# Nanobody substitutions against a cyanobacterial sugar ABC transporter permease

A lysine on a β-strand of the target, a sugar ABC transporter permease from Cyanobacteriota, lay where CDR1 and CDR3 of the starting nanobody met. All structures and binding outcomes described here were predicted by computation, and none was measured.

Target sequence: MTDDYTIQFTFAVDDPELDDDRRLKIASKLLRELRDSDEVEKADRAEDLNPEAGSKPGFATLIGVLTAQVSIKNIKTFLAFLGDRLGDKPIELTVKVGDKEVSIKAKSRQELLESEKIAKDLLAAMGGDNG

Starting nanobody: EVQLVESGGGLVQPGGSLTLSCAASGFTVSSNRMAWYRQAPGKKRELVAYILLFGRTNYMDSVKGRFTISRDNAKNSVYLQMNSLRAEDTAVYYCAKLGDIVIKGSNNPADYWGQGTLVTVSS

This is the structural model for those sequences.
């Protein structure tokens, strides 16, 4: 059985003090680093995953929102990397495996790292229990 | 302090439309998960719709295609557009702030509710 199943993470820094230019700069730098990383299978701006974002009135822009597809073996390293790059700021994180989805407001580096368990629990619920 | 103030309820005929509004204070709507619940007479309060930070929404099955949740970050407000109203939609509607963990498809308890606004669908 292959263990290379990927988990989709959608995330952004929750900092109302950032203007759009700063959000874009942070996201652009982080996206380049994620795409250069061996631990992340694919990284994109969230716009690619949410084509409806601009199609309805009142929807917020996805400025500064990124997605990453990460294999199970790399989840801990990926979350640590996010924590190191984004500091102690709260992070909005959505974890998706198949049709299962959990959204987490991680208010510290420790809470961010604890989302590894949530990601693995979602995978276990989708793929059955292998013990 | 945290406050959620709903408005826009009223009496409407079947097939009609209403827009509910919820003005929030004490927190930023754009940084939180927001929801609408409703409670019909003699029934338990039920989750109608929610909206996440990234604009992702979820609806109870009976309102899909008829109701739309949205928010306006500049006004710190949440809306519920209700179309094609039916008698079964009669209820007090509550704006709510959900907690830090939201599970799709689950009954997610709310951290705060407003006072509610009554919607009556009757001929």
């Amino acid at each position: 059985m292959t263990d290379d199943y990927t988990i989709q993470f959608t995330f952004a820094v929750d900092d109302p003090e950032l203007d759009d230019d700063r959000r874009l700069k942070i996201a652009s730098k982080l996206l380049r680093e994620l795409r250069d990383s061996d631990e992340v299978e694919k990284a994109d701006r969230a716009e690619d995953l949410n084509p409806e974002a601009g199609s309805k009135p009142g929807f917020a822009t996805l400025i500064g929102v990124l997605t990453a597809q990460v294999s199970i073996k790399n989840i801990k390293t990926f979350l640590a990397f996010l924590g190191d790059r984004l500091g102690d700021k709260p992070i909005e994180l959505t974890v998706k495996v198949g049709d299962k989805e959990v959204s987490i407001k991680a208010k510290s580096r420790q809470e961010l790292l604890e989302s590894e368990k949530i990601a693995k629990d979602l995978l276990a619920a989708m793929g059955g229990d292998n013990g | 302090e945290v406050q959620l103030v709903e408005s826009g309820g009223g009496l409407v005929q079947p097939g009609g439309s209403l827009t509910l509004s919820c003005a929030a204070s004490g927190f930023t709507v754009s940084s939180n998960r927001m929801a609408w619940y409703r409670q019909a007479p003699g029934k338990k309060r039920e989750l109608v719709a929610y909206i996440l930070l990234f604009g992702r929404t979820n609806y109870m099955d009976s309102v899909k295609g008829r109701f739309t949740i949205s928010r306006d970050n500049a006004k710190n407000s949440v809306y519920l557009q209700m179309n094609s109203l039916r008698a079964e939609d009669t209820a007090v509607y509550y704006c709510a702030k959900l907690g830090d963990i939201v599970i799709k498809g689950s009954n997610n308890p709310a951290d705060y509710w407003g006072q509610g606004t009554l919607v009556t669908v009757s001929s």

Numbering runs sequentially along each chain, without an antibody scheme. Initially, binder Asp100, Val102 and Lys104 paired backbone to backbone with target Lys105, Ser103 and Glu101. Binder Arg33 and Arg56 formed salt bridges with target Glu92 and Glu101, respectively. Each candidate carried substitutions in the best binder so far, the working design, and was compared with it.

## p.Ser31Asn

The calculation was indifferent to this CDR1 substitution. Both serine and asparagine hydrogen-bonded to target Lys105 through their backbone, an interaction that needs no particular side chain. Ser31 was retained.

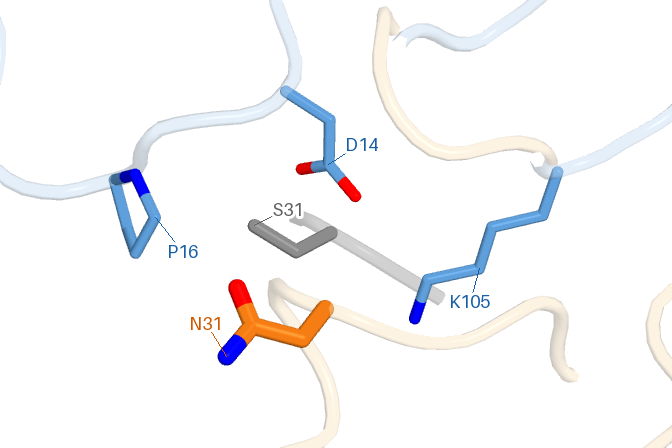
Binder p.Ser31Asn is shown near target Asp14, Pro16 and Lys105, with the old side chain gray, the new one orange and target residues blue. Each close-up shows one of several predicted models, with close polar atoms joined by dashes; some don't hold up in repeat predictions, and the text doesn't count them.

## p.Ser31Asp + p.Arg56Gln + p.Asp100Gln

This candidate was strongly disfavored by the calculation and dropped. It could not be placed reliably on the target. The neutral glutamines removed the charges that had paired with target Glu101 and Lys107, a plausible cost, although no substitution could be blamed individually.

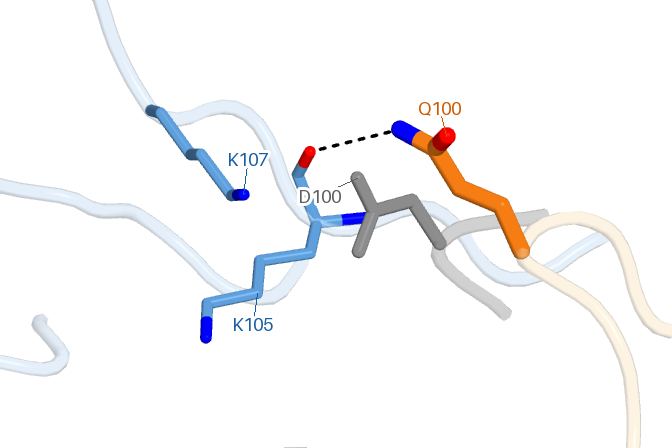
Binder p.Asp100Gln is shown with target Lys105 and Lys107.

## p.Asp100Gly

The calculation strongly disfavored this single CDR3 substitution, and Asp100 stayed. The aspartate had rested against target Lys105 and formed a salt bridge with target Lys107; with glycine, no dependable complex emerged. Losing that side chain, perhaps together with added flexibility, probably destabilized the strand pairing.

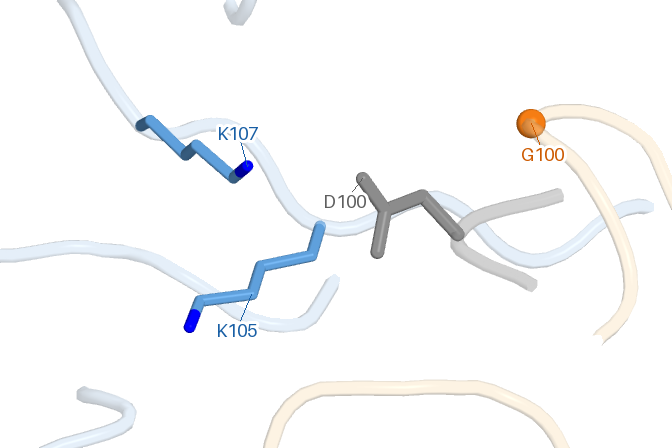
Binder p.Asp100Gly appears beside target Lys105 and Lys107.

## p.Arg33Met + p.Phe54Leu + p.Arg56Tyr

This combination was neither favored nor disfavored and was not adopted. In CDR1, Met33 lost arginine's salt bridge and hydrogen bonds and lay against target Ser103. In CDR2, Leu54 kept much of phenylalanine's packing and added a backbone hydrogen bond to target Glu92, while Tyr56 exchanged a salt bridge for contact with target Thr10 and Leu62. New packing may have offset the lost charge pairs.

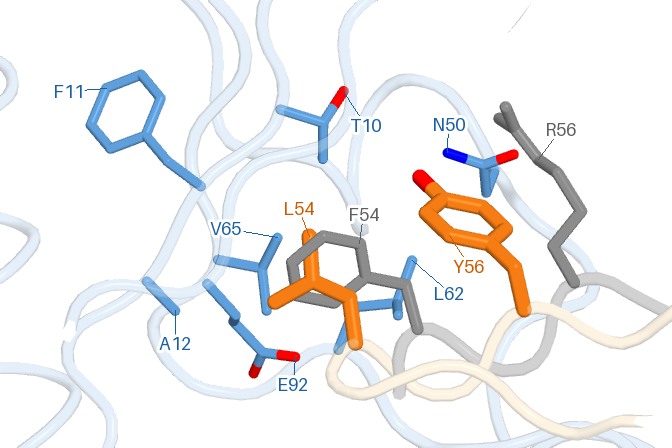
Binder p.Phe54Leu + p.Arg56Tyr is shown among target Thr10, Phe11, Ala12, Asn50, Leu62, Val65 and Glu92.

## p.Ser30Arg + p.Asn58Arg

The pair was favored by the calculation and entered the working design. Neither original residue had touched the target consistently. Arg58 in CDR2 formed a salt bridge with target Glu101, whereas Arg30 in CDR1 approached the similarly charged target Arg23. The bridge seemed the likelier source of the gain, but the substitutions were not tested separately.

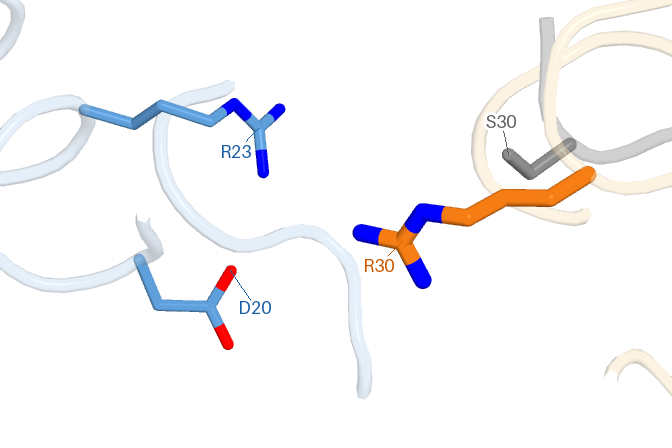
Binder p.Ser30Arg is drawn with target Asp20 and Arg23.

## p.Arg33Tyr

The calculation favored tyrosine at this CDR1 position, and it was carried forward. Arginine's salt bridge to target Glu92 became a hydrogen bond. Tyr33 lay against target Glu92, Ser103, Ile104 and Lys105 and hydrogen-bonded to the backbone of the last two. Elsewhere, binder Leu53 gained a backbone hydrogen bond to target Glu92, and binder Asp100 a salt bridge to target Lys105. A broad ring with a polar tip apparently suited this strand surface better than a flexible, charged chain.

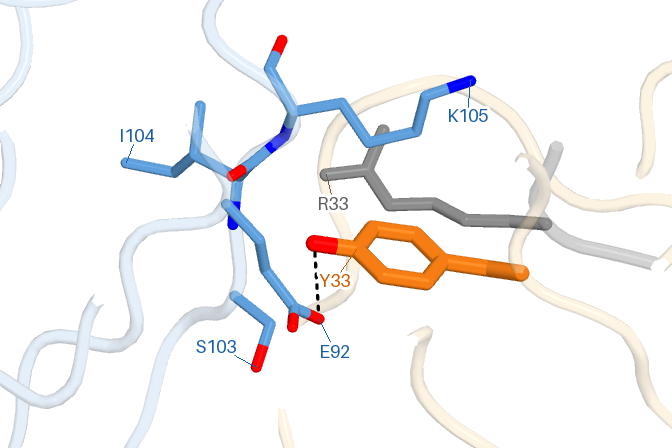
Binder p.Arg33Tyr is shown with target Glu92, Ser103, Ile104 and Lys105.

## p.Arg56Ser + p.Ile103Val + p.Gly105Asp

This candidate came out about level with the working design, which was kept. Binder Arg56, by now engaged with target Thr10, Glu92 and Thr94, gave way to a serine that only grazed target Ala60 and Leu62. In CDR3, Val103 preserved the contact with target Val102, and binder Asp105 found no lasting partner. The nanobody shifted, losing some contacts, while its Phe54 gained a possibly compensating backbone hydrogen bond to target Glu92.

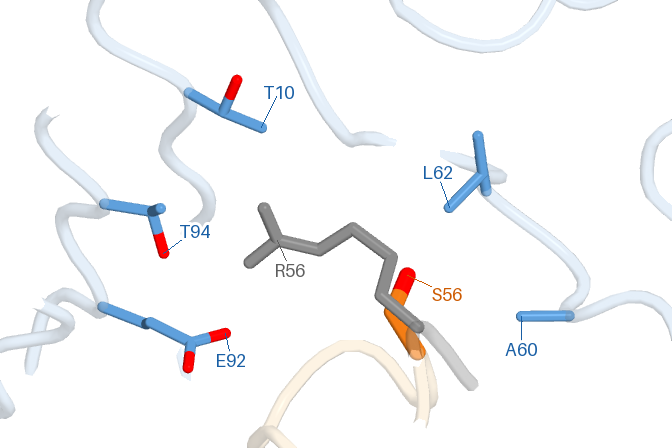
Binder p.Arg56Ser appears with target Thr10, Ala60, Leu62, Glu92 and Thr94.

## p.Arg56Phe

Phenylalanine was disfavored by the calculation and set aside. It leaned on target Leu62 but could not replace arginine's polar bonds to target Glu92 and Thr94. The binder moved, and its Asn32, Leu53 and Phe54 lost interactions with target Lys105, Asp14 and Arg23, respectively. Since serine and tyrosine had been tolerated here in combinations, the cost may have reflected this particular rearrangement more than any strict need for arginine.

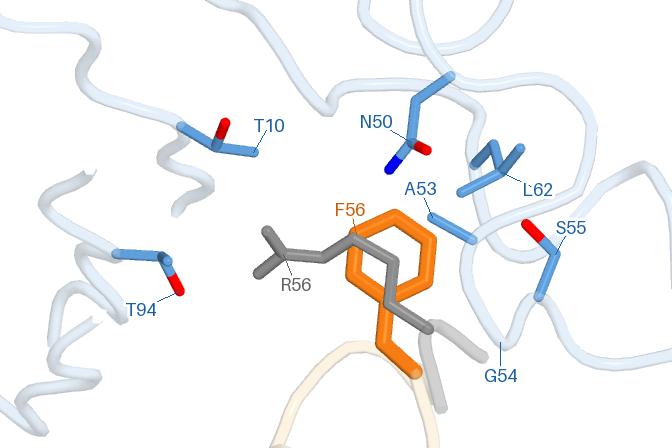
Binder p.Arg56Phe is shown among target Thr10, Asn50, Ala53, Gly54, Ser55, Leu62 and Thr94.

## p.Tyr33Asn + p.Asp100Tyr

The calculation heavily disfavored this pair, which was discarded. No credible binding arrangement was predicted. Both the ring and the carboxylate that had met target Lys105 were gone. Given the earlier glycine result, losing binder Asp100 might alone have been enough.

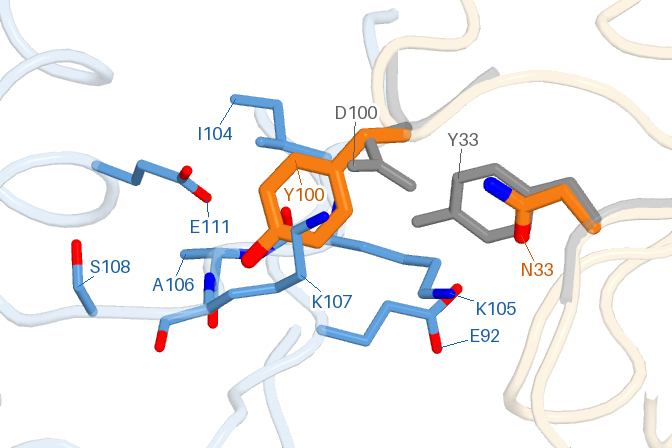
Binder p.Tyr33Asn + p.Asp100Tyr is overlaid on the earlier design's pose, with target Glu92, Ile104, Lys105, Ala106, Lys107, Ser108 and Glu111.

## p.Phe54Asn + p.Arg56Ser + p.Pro109Glu

Favored by the calculation, this candidate became the working design. Binder Phe54 had contacted target Ala12, Asp14, Arg23 and Val65; the smaller Asn54 instead met target Leu62 and hydrogen-bonded through its backbone to target Glu92. Binder Ser56 merely brushed the surface, and Glu109 in CDR3, like proline, made no persistent contact. Binder Asn32 lost its hydrogen bond, and Asp100 its salt bridge, to target Lys105. Smaller side chains may have let CDR2 settle more comfortably, but the contacts did not clearly explain the gain.

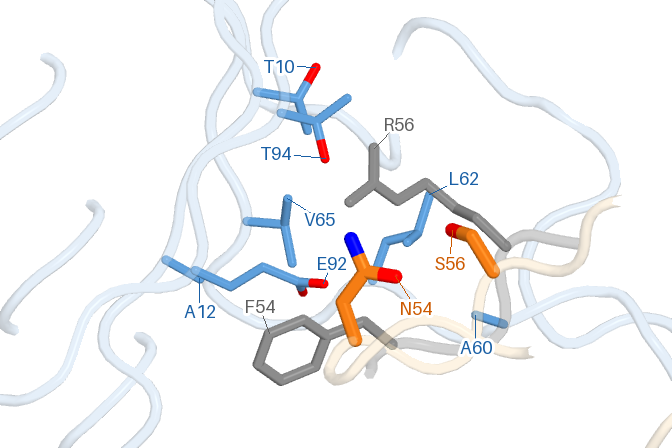
Binder p.Phe54Asn + p.Arg56Ser is drawn with target Thr10, Ala12, Ala60, Leu62, Val65, Glu92 and Thr94.

## p.Asn32Asp + p.Asn54Thr + p.Lys104Ser

These substitutions were strongly disfavored and were not kept. Binder Asp32 gained a salt bridge with target Lys105, and binder Thr54 touched target Val65 in place of Leu62. Ser104 in CDR3 maintained the backbone pairing with target Glu101, though without lysine's complementary charge, and binder Leu52 lost contact with target Ser103. These modest changes left so large a decline unexplained.

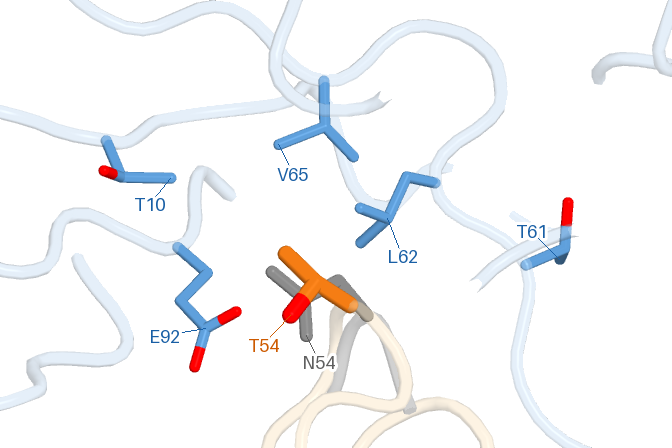
Binder p.Asn54Thr is shown with target Thr10, Thr61, Leu62, Val65 and Glu92.

## p.Ser31Phe + p.Leu53Tyr + p.Ser56Asp

The calculation disfavored this candidate by a wide margin, so the working design stood. Binder Phe31 took over the contact with target Pro16 from binder Arg30. In CDR2, Tyr53 lacked leucine's contact with target Lys105, Leu52 parted from target Ser103, and Asp56 hardly reached target Leu62. Crowding by the rings, or an added acid near an already acidic surface, could have contributed.

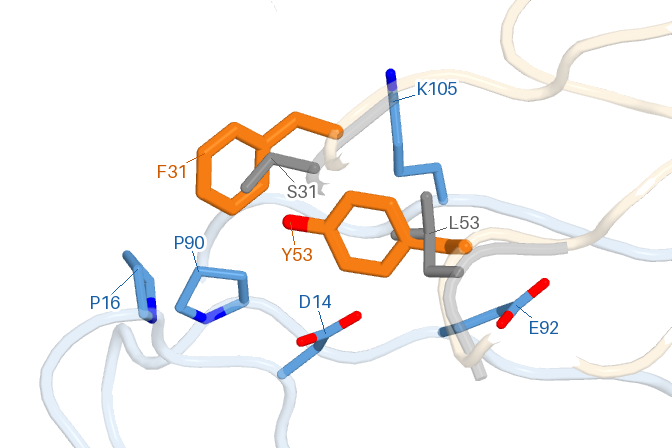
Binder p.Ser31Phe + p.Leu53Tyr appears with target Asp14, Pro16, Pro90, Glu92 and Lys105.

## p.Ser31Asp + p.Tyr33Leu + p.Arg58His

This set was sharply disfavored by the calculation and rejected. Its position on the target was uncertain. Leucine lacked tyrosine's hydrogen-bonding hydroxyl, and the mostly neutral histidine was unlikely to sustain the salt bridge with target Glu101. Their effects could not be separated from that of binder Asp31.

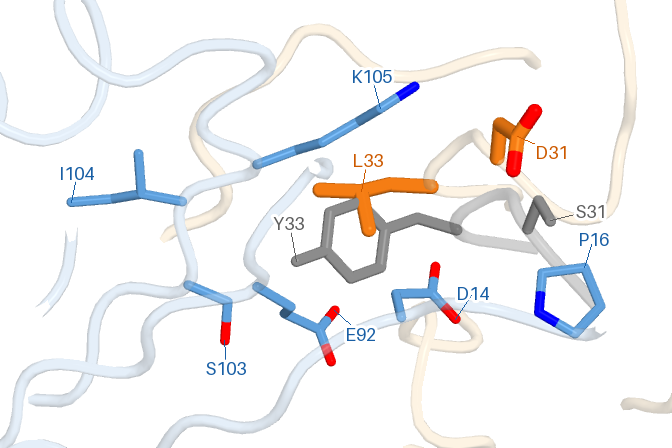
Binder p.Ser31Asp + p.Tyr33Leu is shown with target Asp14, Pro16, Glu92, Ser103, Ile104 and Lys105.

## p.Tyr33Leu + p.Asp100Tyr + p.Lys104Tyr

The calculation strongly disfavored this combination, and it was dropped. No reliable complex was obtained. Besides removing binder Tyr33, it put bulky rings at both ends of the paired CDR3 segment, eliminating charges complementary to target Lys107 and Glu101. Any of these changes might have disrupted the interface.

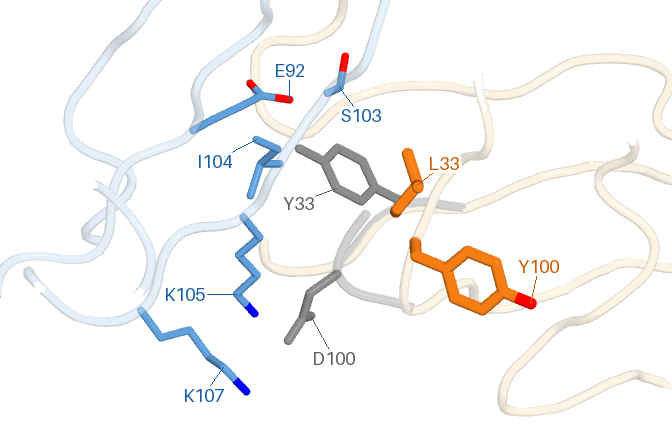
Binder p.Tyr33Leu + p.Asp100Tyr is superimposed on the earlier design's pose, with target Glu92, Ser103, Ile104, Lys105 and Lys107.

## p.Tyr33Thr + p.Leu53Lys + p.Ile101Tyr

This candidate was heavily disfavored and was not adopted. Without a trustworthy placement, the cause remained conjectural. Threonine was probably too short to reproduce tyrosine's contacts, and binder Lys53 put a positive charge where leucine had touched target Lys105. Binder Ile101 had only skimmed the target strand.

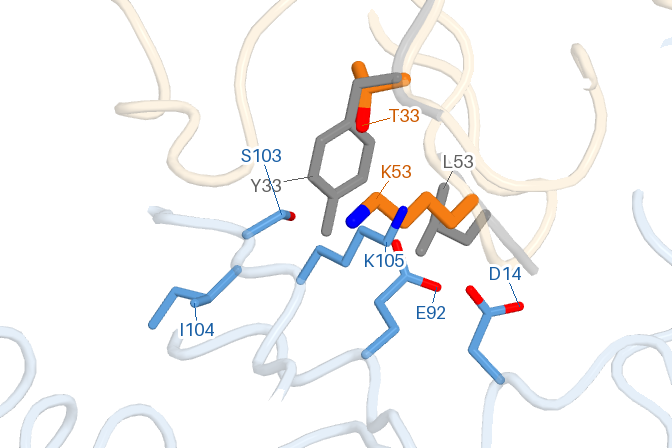
Binder p.Tyr33Thr + p.Leu53Lys is overlaid on the earlier design's pose, with target Asp14, Glu92, Ser103, Ile104 and Lys105.

## p.Ser30Arg + p.Arg33Tyr + p.Phe54Asn + p.Arg56Ser + p.Asn58Arg + p.Pro109Glu

These accumulated substitutions defined the best design overall. The calculation strongly favored it over the starting nanobody, and its interface was predicted with confidence.

Final sequence: EVQLVESGGGLVQPGGSLTLSCAASGFTVRSNYMAWYRQAPGKKRELVAYILLNGSTRYMDSVKGRFTISRDNAKNSVYLQMNSLRAEDTAVYYCAKLGDIVIKGSNNEADYWGQGTLVTVSS

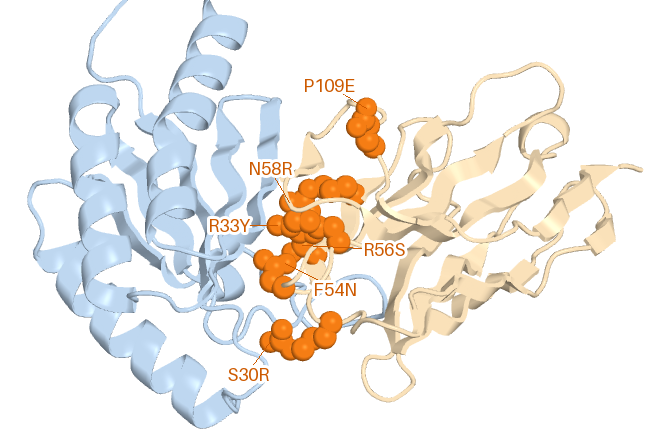
The whole final complex is shown with the target pale blue, the binder pale orange and side chains differing from the start as orange spheres.

The predictions favored a binder whose CDR3 paired with the target strand from Glu101 to Lys105, with an aspartate at binder position 100 reaching target Lys107. They preferred tyrosine to arginine at binder position 33, where it covered that strand and hydrogen-bonded to target Glu92. With support only from combined substitutions, they also favored small polar residues at binder positions 54 and 56, leucine at 53, and arginines at 58 and 30, which in the final model formed salt bridges with target Glu101 and Asp14, respectively.

The predictions argued against removing binder Asp100 or introducing Phe56 alone. Less directly, they warned against asparagine, leucine or threonine at binder position 33, tyrosine or lysine at 53, and replacement of binder Lys104.